What does a binder need when a histidine sits in the middle of the patch it must cover, with a tryptophan, a leucine, a phenylalanine and a methionine close by and an arginine at the edge? The target here is a SnoaL-like domain-containing protein from Actinomycetes. The binder is a 94-residue helical minibinder. Structures and binding outcomes alike are computed, by scoring interfaces that a model generated; none is measured.

The target's sequence: MPSDDDAEIRAVLLLAAFLADEGELTDYDRVYTRDATWSAGGTTQTGLEAIIAASQGRRDSGLTGAGSHNRHVTMPVSVTIDHDQAEAVSYFMFVTSTNATPQIKMFSTYRDKLRRTENGWRITERVNRPG

The starting binder's sequence: SIKEKIRKELVSLLRKSIEKLKKRKNKDEVTEKVISKLESFLVMAKYGFDIFDQVKDFYKELSEEKKSDKKVTPEFFEILEQVLKKAKELRKQN

That histidine is the target's His72, among Trp38, Leu63, Phe94, Met106 and Arg58. In the starting model, the binder's Tyr47 reaches into this pocket. Nearby on the same binder helix, Glu39 pairs with the target's Lys105, Ser40 hydrogen-bonds to that lysine's backbone, and Val43 and Met44 cover nonpolar surface. Binder Phe49, in the loop that follows, lies by the target's Ala40, Met106, Asn128 and Pro130. Each design below changes the incumbent, the best design so far.

## Phe49 to Val

Binder Phe49 touches the target's Ala40, Met106, Asn128 and Pro130. Were the binder to carry Val here, how would it fare against the incumbent? Likely on par, so the incumbent stays. Val49 keeps only Pro130, while binder Lys3 trades its hydrogen bond with Thr43 for one to the backbone of Gly42. Perhaps a smaller nonpolar side chain is enough at this edge.

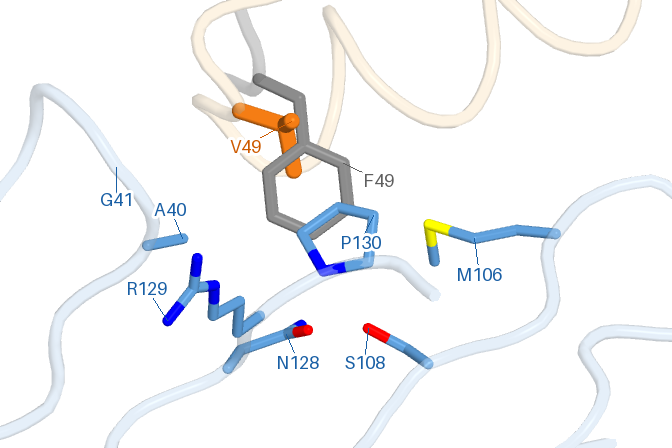
Phe49 to Val, with the old side chain gray, the new one orange and the target's residues blue, including Met106, Asn128 and Pro130. Throughout, dashed lines are the polar contacts of just the one model drawn; the text counts only contacts that most of the models share.

## Lys3 to Arg, Val43 to Ala, Phe49 to His

Three mutations arrive together. Binder Lys3 hydrogen-bonds to the target's Thr43, Val43 touches Leu63, Phe94, Lys105 and Met106, and Phe49 holds its loop contacts. Is this a worse binder than the incumbent? Yes, it is predicted to bind worse, and it is set aside. The model gives no reliable placement, so new contacts can't be read. Val43 to Ala removes nonpolar bulk, which may contribute, but the result belongs to all three.

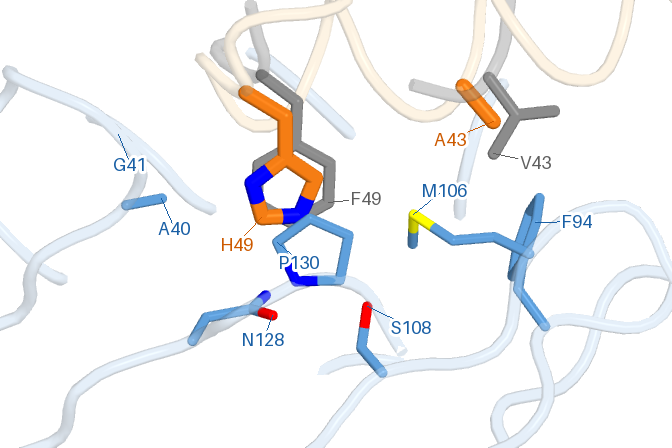
Phe49 to His and Val43 to Ala, near the target's Phe94, Met106, Asn128 and Pro130.

## Glu39 to Val

Binder Glu39 forms a salt bridge with the target's Lys105. What does Val do to the binder's affinity? It is expected to lower it, and the incumbent stays. The interface is not modelled confidently enough to list new contacts. The likely reason is charge: Val cannot pair with a lysine.

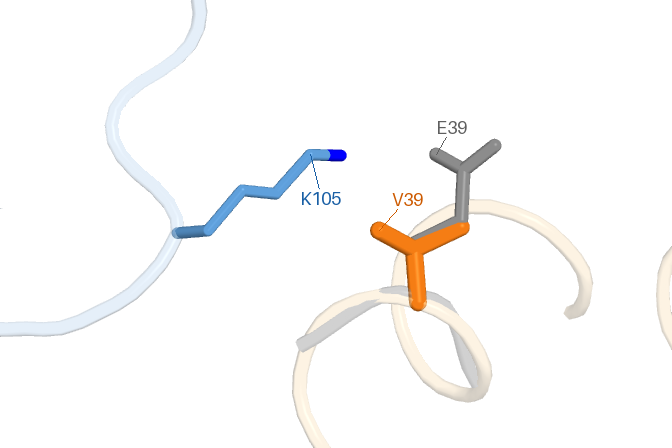
Glu39 to Val, laid onto the earlier design's pose, beside the target's Lys105.

## Phe49 to Gly

The incumbent still has Phe49 against the target's Ala40, Met106, Asn128 and Pro130. Does Gly raise binding? It doesn't; predicted binding drops, and the design is not kept. No dependable pose emerges. Since Val at this position is predicted to hold level, the loss probably reflects having no side chain at all.

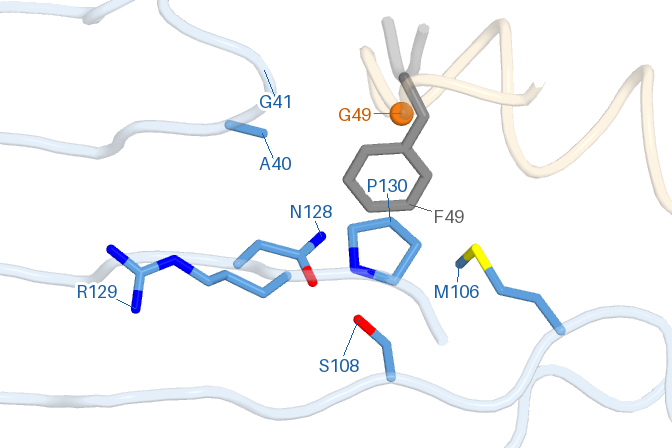
Phe49 to Gly, near the target's Ala40, Met106, Asn128 and Pro130.

## Tyr47 to Leu

Binder Tyr47 touches the target's Trp38, Arg58, Leu63, His72 and Met106, and hydrogen-bonds to His72. Were the binder to carry Leu instead, how would it fare? Likely much worse than the incumbent, which remains. The model can't settle the new interface. Leu is nonpolar but smaller and has no aromatic ring, so it may fill this pocket poorly.

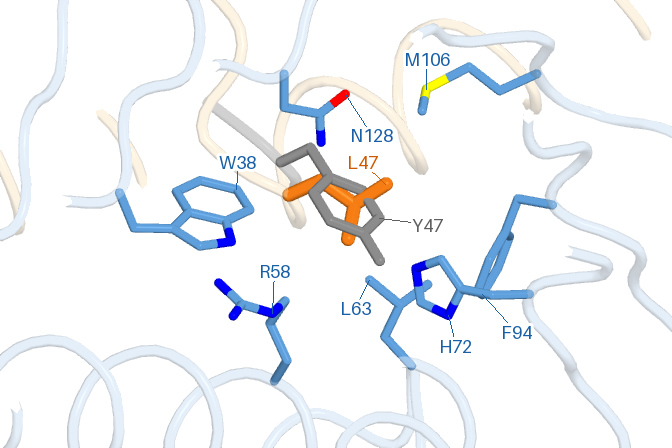
Tyr47 to Leu, in the pocket of the target's Trp38, Arg58, Leu63, His72 and Met106.

## Lys3 to Arg, Met44 to Phe, Tyr47 to Lys

Here binder Lys3, with its hydrogen bond to the target's Thr43, changes along with Met44, which touches Met106, and Tyr47, which fills the His72 pocket. Is the result a worse binder than the incumbent? Yes, much worse by prediction, and none of the three is carried forward. Contacts can't be read with confidence. A charged lysine suits a largely nonpolar pocket badly, a plausible factor, though the three effects can't be separated.

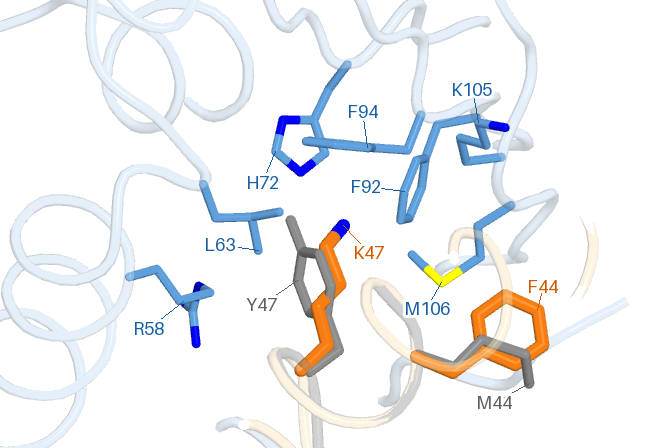
Tyr47 to Lys and Met44 to Phe, laid onto the earlier design's pose, near the target's Leu63, His72, Phe94 and Met106.

## Glu39 to Tyr

Binder Glu39 again starts from its salt bridge with the target's Lys105. What does Tyr do to affinity? It is predicted to lower it by a large margin, so Glu39 stays. The new placement is too uncertain to describe. Tyr is bulky and lacks the negative charge that answers the lysine, which probably matters.

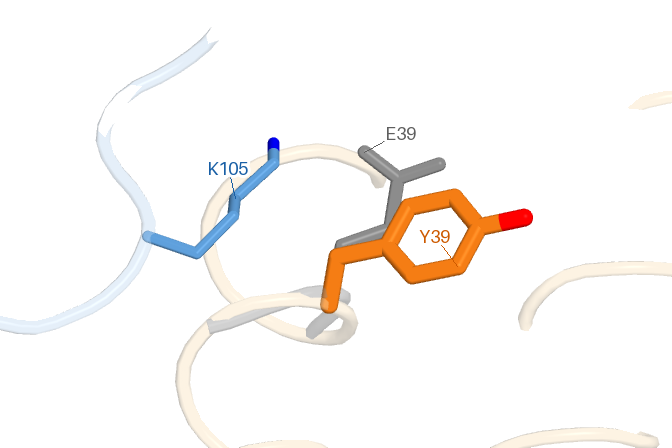
Glu39 to Tyr, laid onto the earlier design's pose, beside the target's Lys105.

## Tyr47 to Phe

This mutation removes only the hydroxyl from binder Tyr47, whose contacts include a hydrogen bond to the target's His72. Does it raise binding? It does, by prediction, and Phe47 is carried forward in the new incumbent. Phe47 touches Arg58, Leu63, His72, Phe94 and Met106. Elsewhere, binder Lys46 gains a hydrogen bond to the backbone of Ser61, and Phe49 reaches Arg129. The less polar ring probably suits the nonpolar surroundings, even without the hydrogen bond.

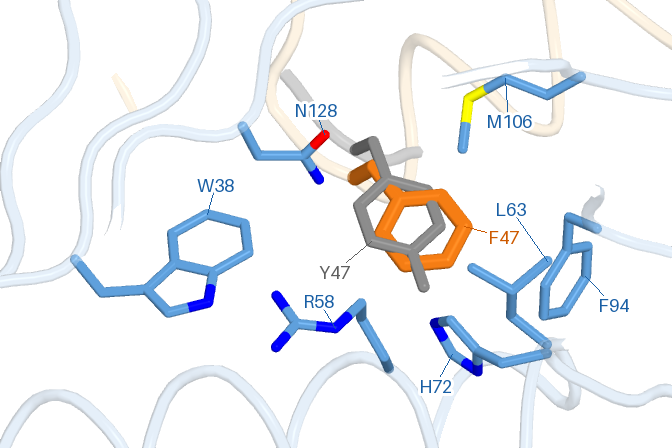
Tyr47 to Phe, among the target's Trp38, Arg58, Leu63, His72, Phe94 and Met106.

## Lys46 to Arg, Phe47 to Leu, Phe49 to Leu

Binder Lys46 touches the target's Ser61 and Leu63, with a hydrogen bond to Ser61's backbone. Phe47 fills the pocket, and Phe49 lies along Ala40, Met106, Asn128, Arg129 and Pro130. With all three changed, how would the binder fare? Likely worse than the incumbent, which stays. The modelled binder moves: Leu47 meets the target's Leu15, Leu49 meets Ala11, Leu15 and Arg30, and Arg46 has no lasting contact. Contacts from binder Ser36 and Glu39 to Lys105 disappear. Losing both aromatic rings may loosen the original placement, but the mutations are not separated.

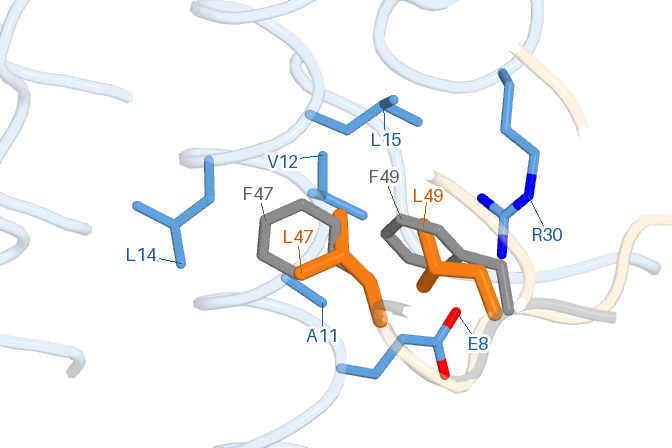
Phe49 to Leu and Phe47 to Leu, with the old binder laid onto the new pose, near the target's Ala11, Leu15 and Arg30.

## Lys46 to Leu

Now binder Lys46, with the same contacts to Ser61 and Leu63 on the target, changes alone. Is the binder worse for it? No, it is predicted to bind better, and Leu46 joins Phe47 in the incumbent. Leu46 keeps Leu63, while binder Arg15 picks up a hydrogen bond to Ser61's backbone. A nonpolar side chain probably matches Leu63 better than a charged one.

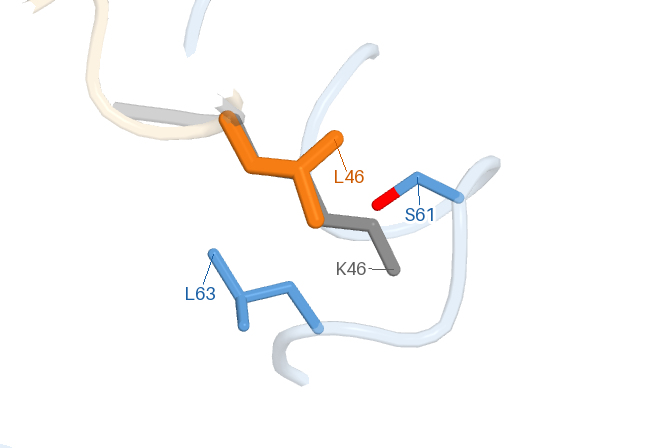
Lys46 to Leu, beside the target's Ser61 and Leu63.

## Glu39 to Arg

Binder Glu39 still holds its salt bridge with the target's Lys105. What does reversing the charge do to affinity? It is expected to lower it greatly, and the incumbent is unchanged. No trustworthy pose results. Two positive charges facing each other should repel, a likely cause.

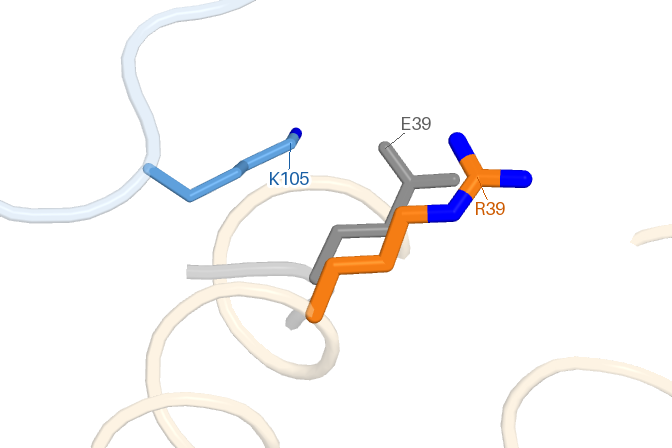
Glu39 to Arg, beside the target's Lys105.

## Arg7 to Ala, Ser40 to Gln, Asn94 to Lys

In the incumbent, binder Arg7 hydrogen-bonds to the target's Thr43, Ser40 to the backbone of Lys105, and Asn94 comes only just within reach of Gly42. Do the three mutations raise binding? They don't; predicted binding falls, and none is kept. Ala7 and Lys94 make no lasting contact, and Gln40 touches Lys105 without the listed hydrogen bond. Lost polar contacts may explain it, but no single mutation can be blamed.

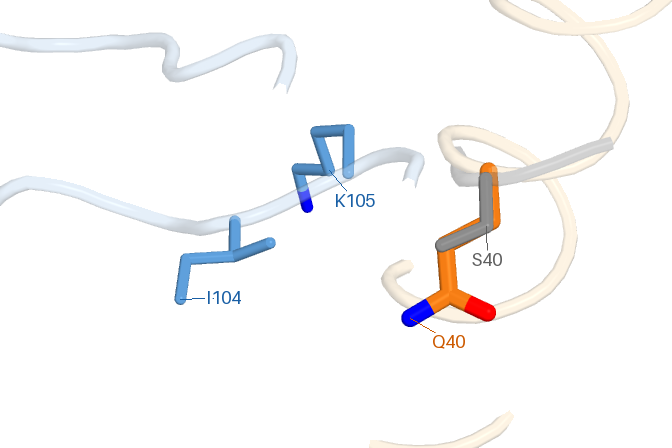
Ser40 to Gln, near the target's Ile104 and Lys105.

## Lys3 to Tyr, Phe49 to His, Asn94 to Leu

Binder Lys3 hydrogen-bonds to the backbone of the target's Gly42, Phe49 touches Ala40, Met106, Asn128, Arg129 and Pro130, and Asn94 grazes Gly42. How would the binder fare with all three changed? Likely better than the incumbent, so all three are carried forward. Tyr3 touches Thr43, Leu94 touches Gly42, and His49 hydrogen-bonds to Ser108 while keeping Asn128, Arg129 and Pro130. The polar ring of His may suit this mixed surface, but the gain is shared.

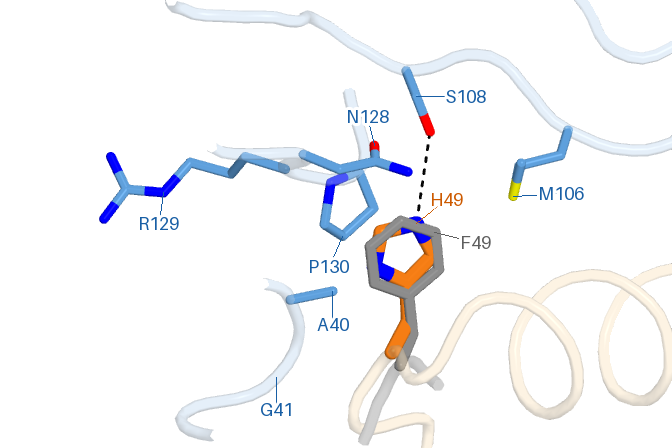
Phe49 to His, near the target's Ser108, Asn128, Arg129 and Pro130.

## Arg15 to Gln

Binder Arg15 hydrogen-bonds to the backbone of the target's Ser61. Is the binder worse with Gln? No, it is predicted to bind about the same, and the incumbent stays. Gln15 only skims Ser61, while binder Leu46 now touches it, which may compensate.

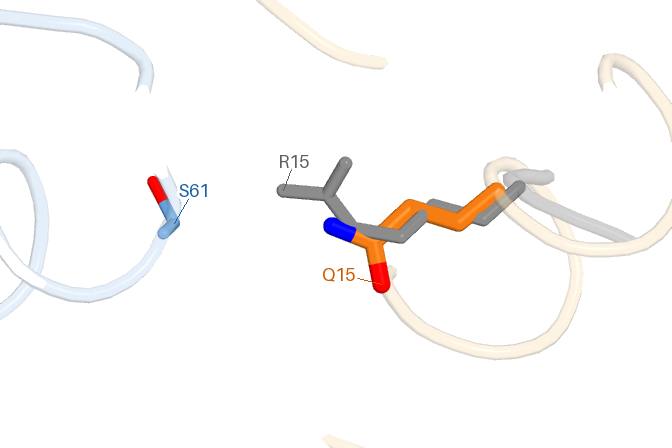
Arg15 to Gln, beside the target's Ser61.

## Arg15 to Gln, Ala45 to Val, Ser63 to Gln

Binder Arg15 has its hydrogen bond to Ser61's backbone; Ala45 and Ser63 have no steady contact with the target. What do the three mutations do to affinity? Nothing meaningful is predicted, and the incumbent holds. Gln15 stays at the margin of Ser61, and Leu46 gains that residue as Val43 loses Leu63. Val45 and Gln63 still don't engage the target.

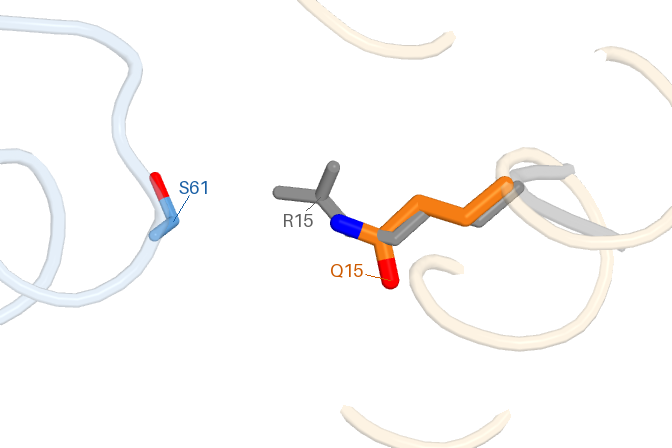
Arg15 to Gln, beside the target's Ser61, in the design that also changes Ala45 and Ser63.

## Arg15 to Gln, Asp28 to Asn, Asp69 to Gly

Arg15 is again the only one of these binder residues that meets the target, at Ser61's backbone. Do the mutations raise binding? They don't; it is predicted to be flat, and nothing is carried forward. Gln15 and Leu46 shift at Ser61 as before, and the two loop positions remain out of contact.

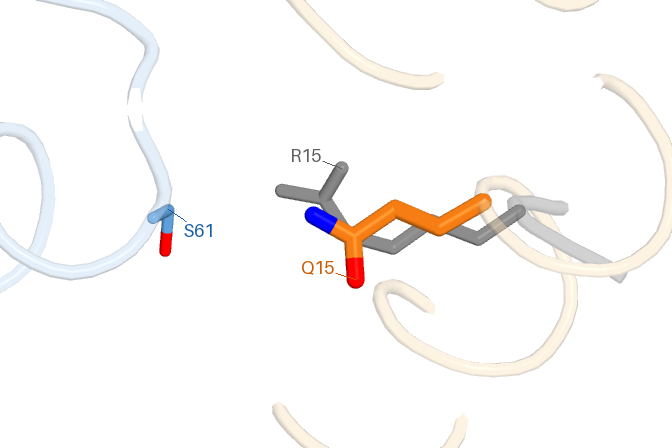
Arg15 to Gln, beside the target's Ser61, in the design that also changes Asp28 and Asp69.

## Thr31 to Leu

Binder Thr31, on the second helix, has no steady contact with the target. How would the binder fare with Leu? Likely on par with the incumbent, which stays. Leu31 doesn't touch the target either, consistent with the flat result.

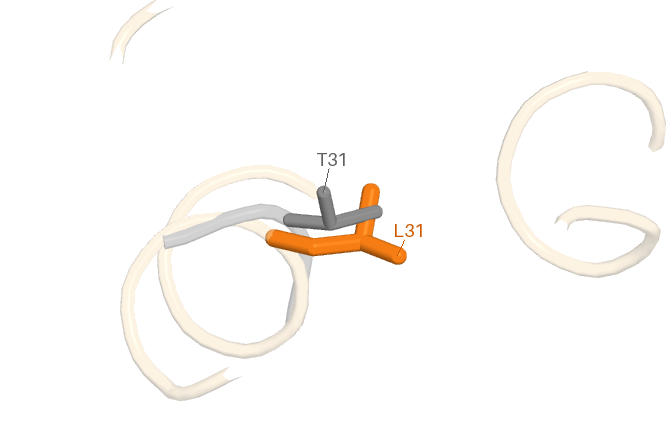
Thr31 to Leu, with no target residue close enough to be drawn.

## Arg15 to Ser, Met44 to Val, Gln54 to Met

Binder Arg15 hydrogen-bonds to Ser61's backbone, Met44 touches the target's Met106 and Pro130, and Gln54 lies at the fringe of Pro130. Is the binder worse with all three changed? Yes, much worse by prediction, and the incumbent stands. Ser15 and Met54 make no steady contact, Val44 keeps only Met106, and His49 loses its hydrogen bond to Ser108. Shorter side chains at 15 and 44 reach less of the target, a possible cause, but the shares are unknown.

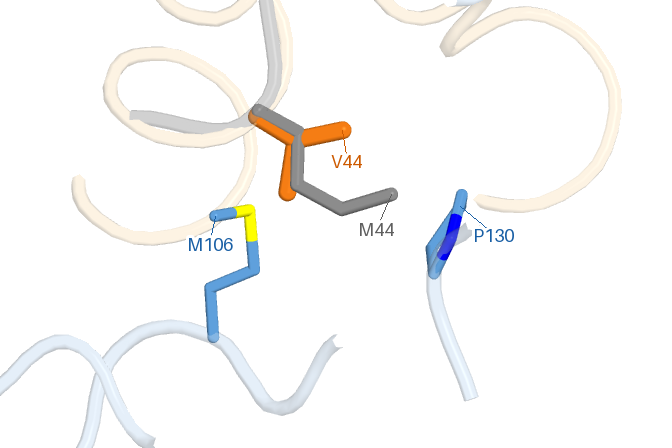
Met44 to Val, near the target's Met106 and Pro130.

## The design left standing

Which design is best overall? It is the one carrying Tyr3, Leu46, Phe47, His49 and Leu94, predicted to bind far better than the start.

The final binder's sequence: SIYEKIRKELVSLLRKSIEKLKKRKNKDEVTEKVISKLESFLVMALFGHDIFDQVKDFYKELSEEKKSDKKVTPEFFEILEQVLKKAKELRKQL

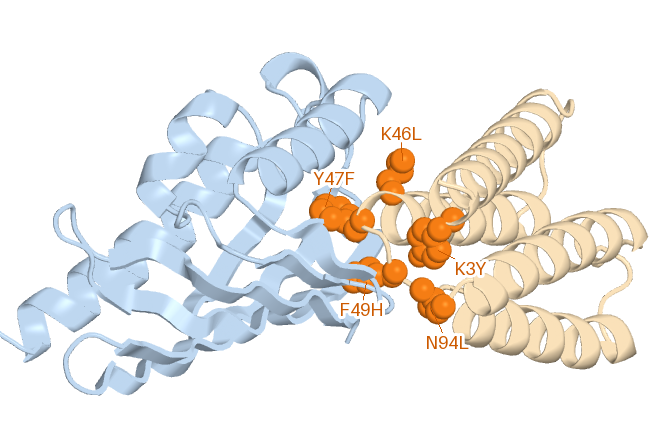
The whole final complex, with the target pale blue, the binder pale orange, and side chains that differ from the start shown as orange spheres.

## What does this target want from a binder?

The predictions favor an aromatic, nonpolar side chain at binder position 47, in the pocket around His72: Phe beats Tyr, and Leu alone costs a great deal. They favor a negative charge at 39, facing Lys105; Val, Tyr and Arg all fare worse there, so neutral or positive replacements are best avoided. At 46, Leu suits Leu63 better than Lys does.

Position 49 is more tolerant. Val matches Phe and His belongs to a successful trio, but Gly loses. Tyr3 and Leu94 share that trio's credit, so their separate worth is unknown. Val43, Met44 and Ser40 look worth keeping for their contacts, though their replacements were tried only in company. Arg15 can become Gln without a predicted cost, and changing residues that don't touch the target, such as Thr31, offers little.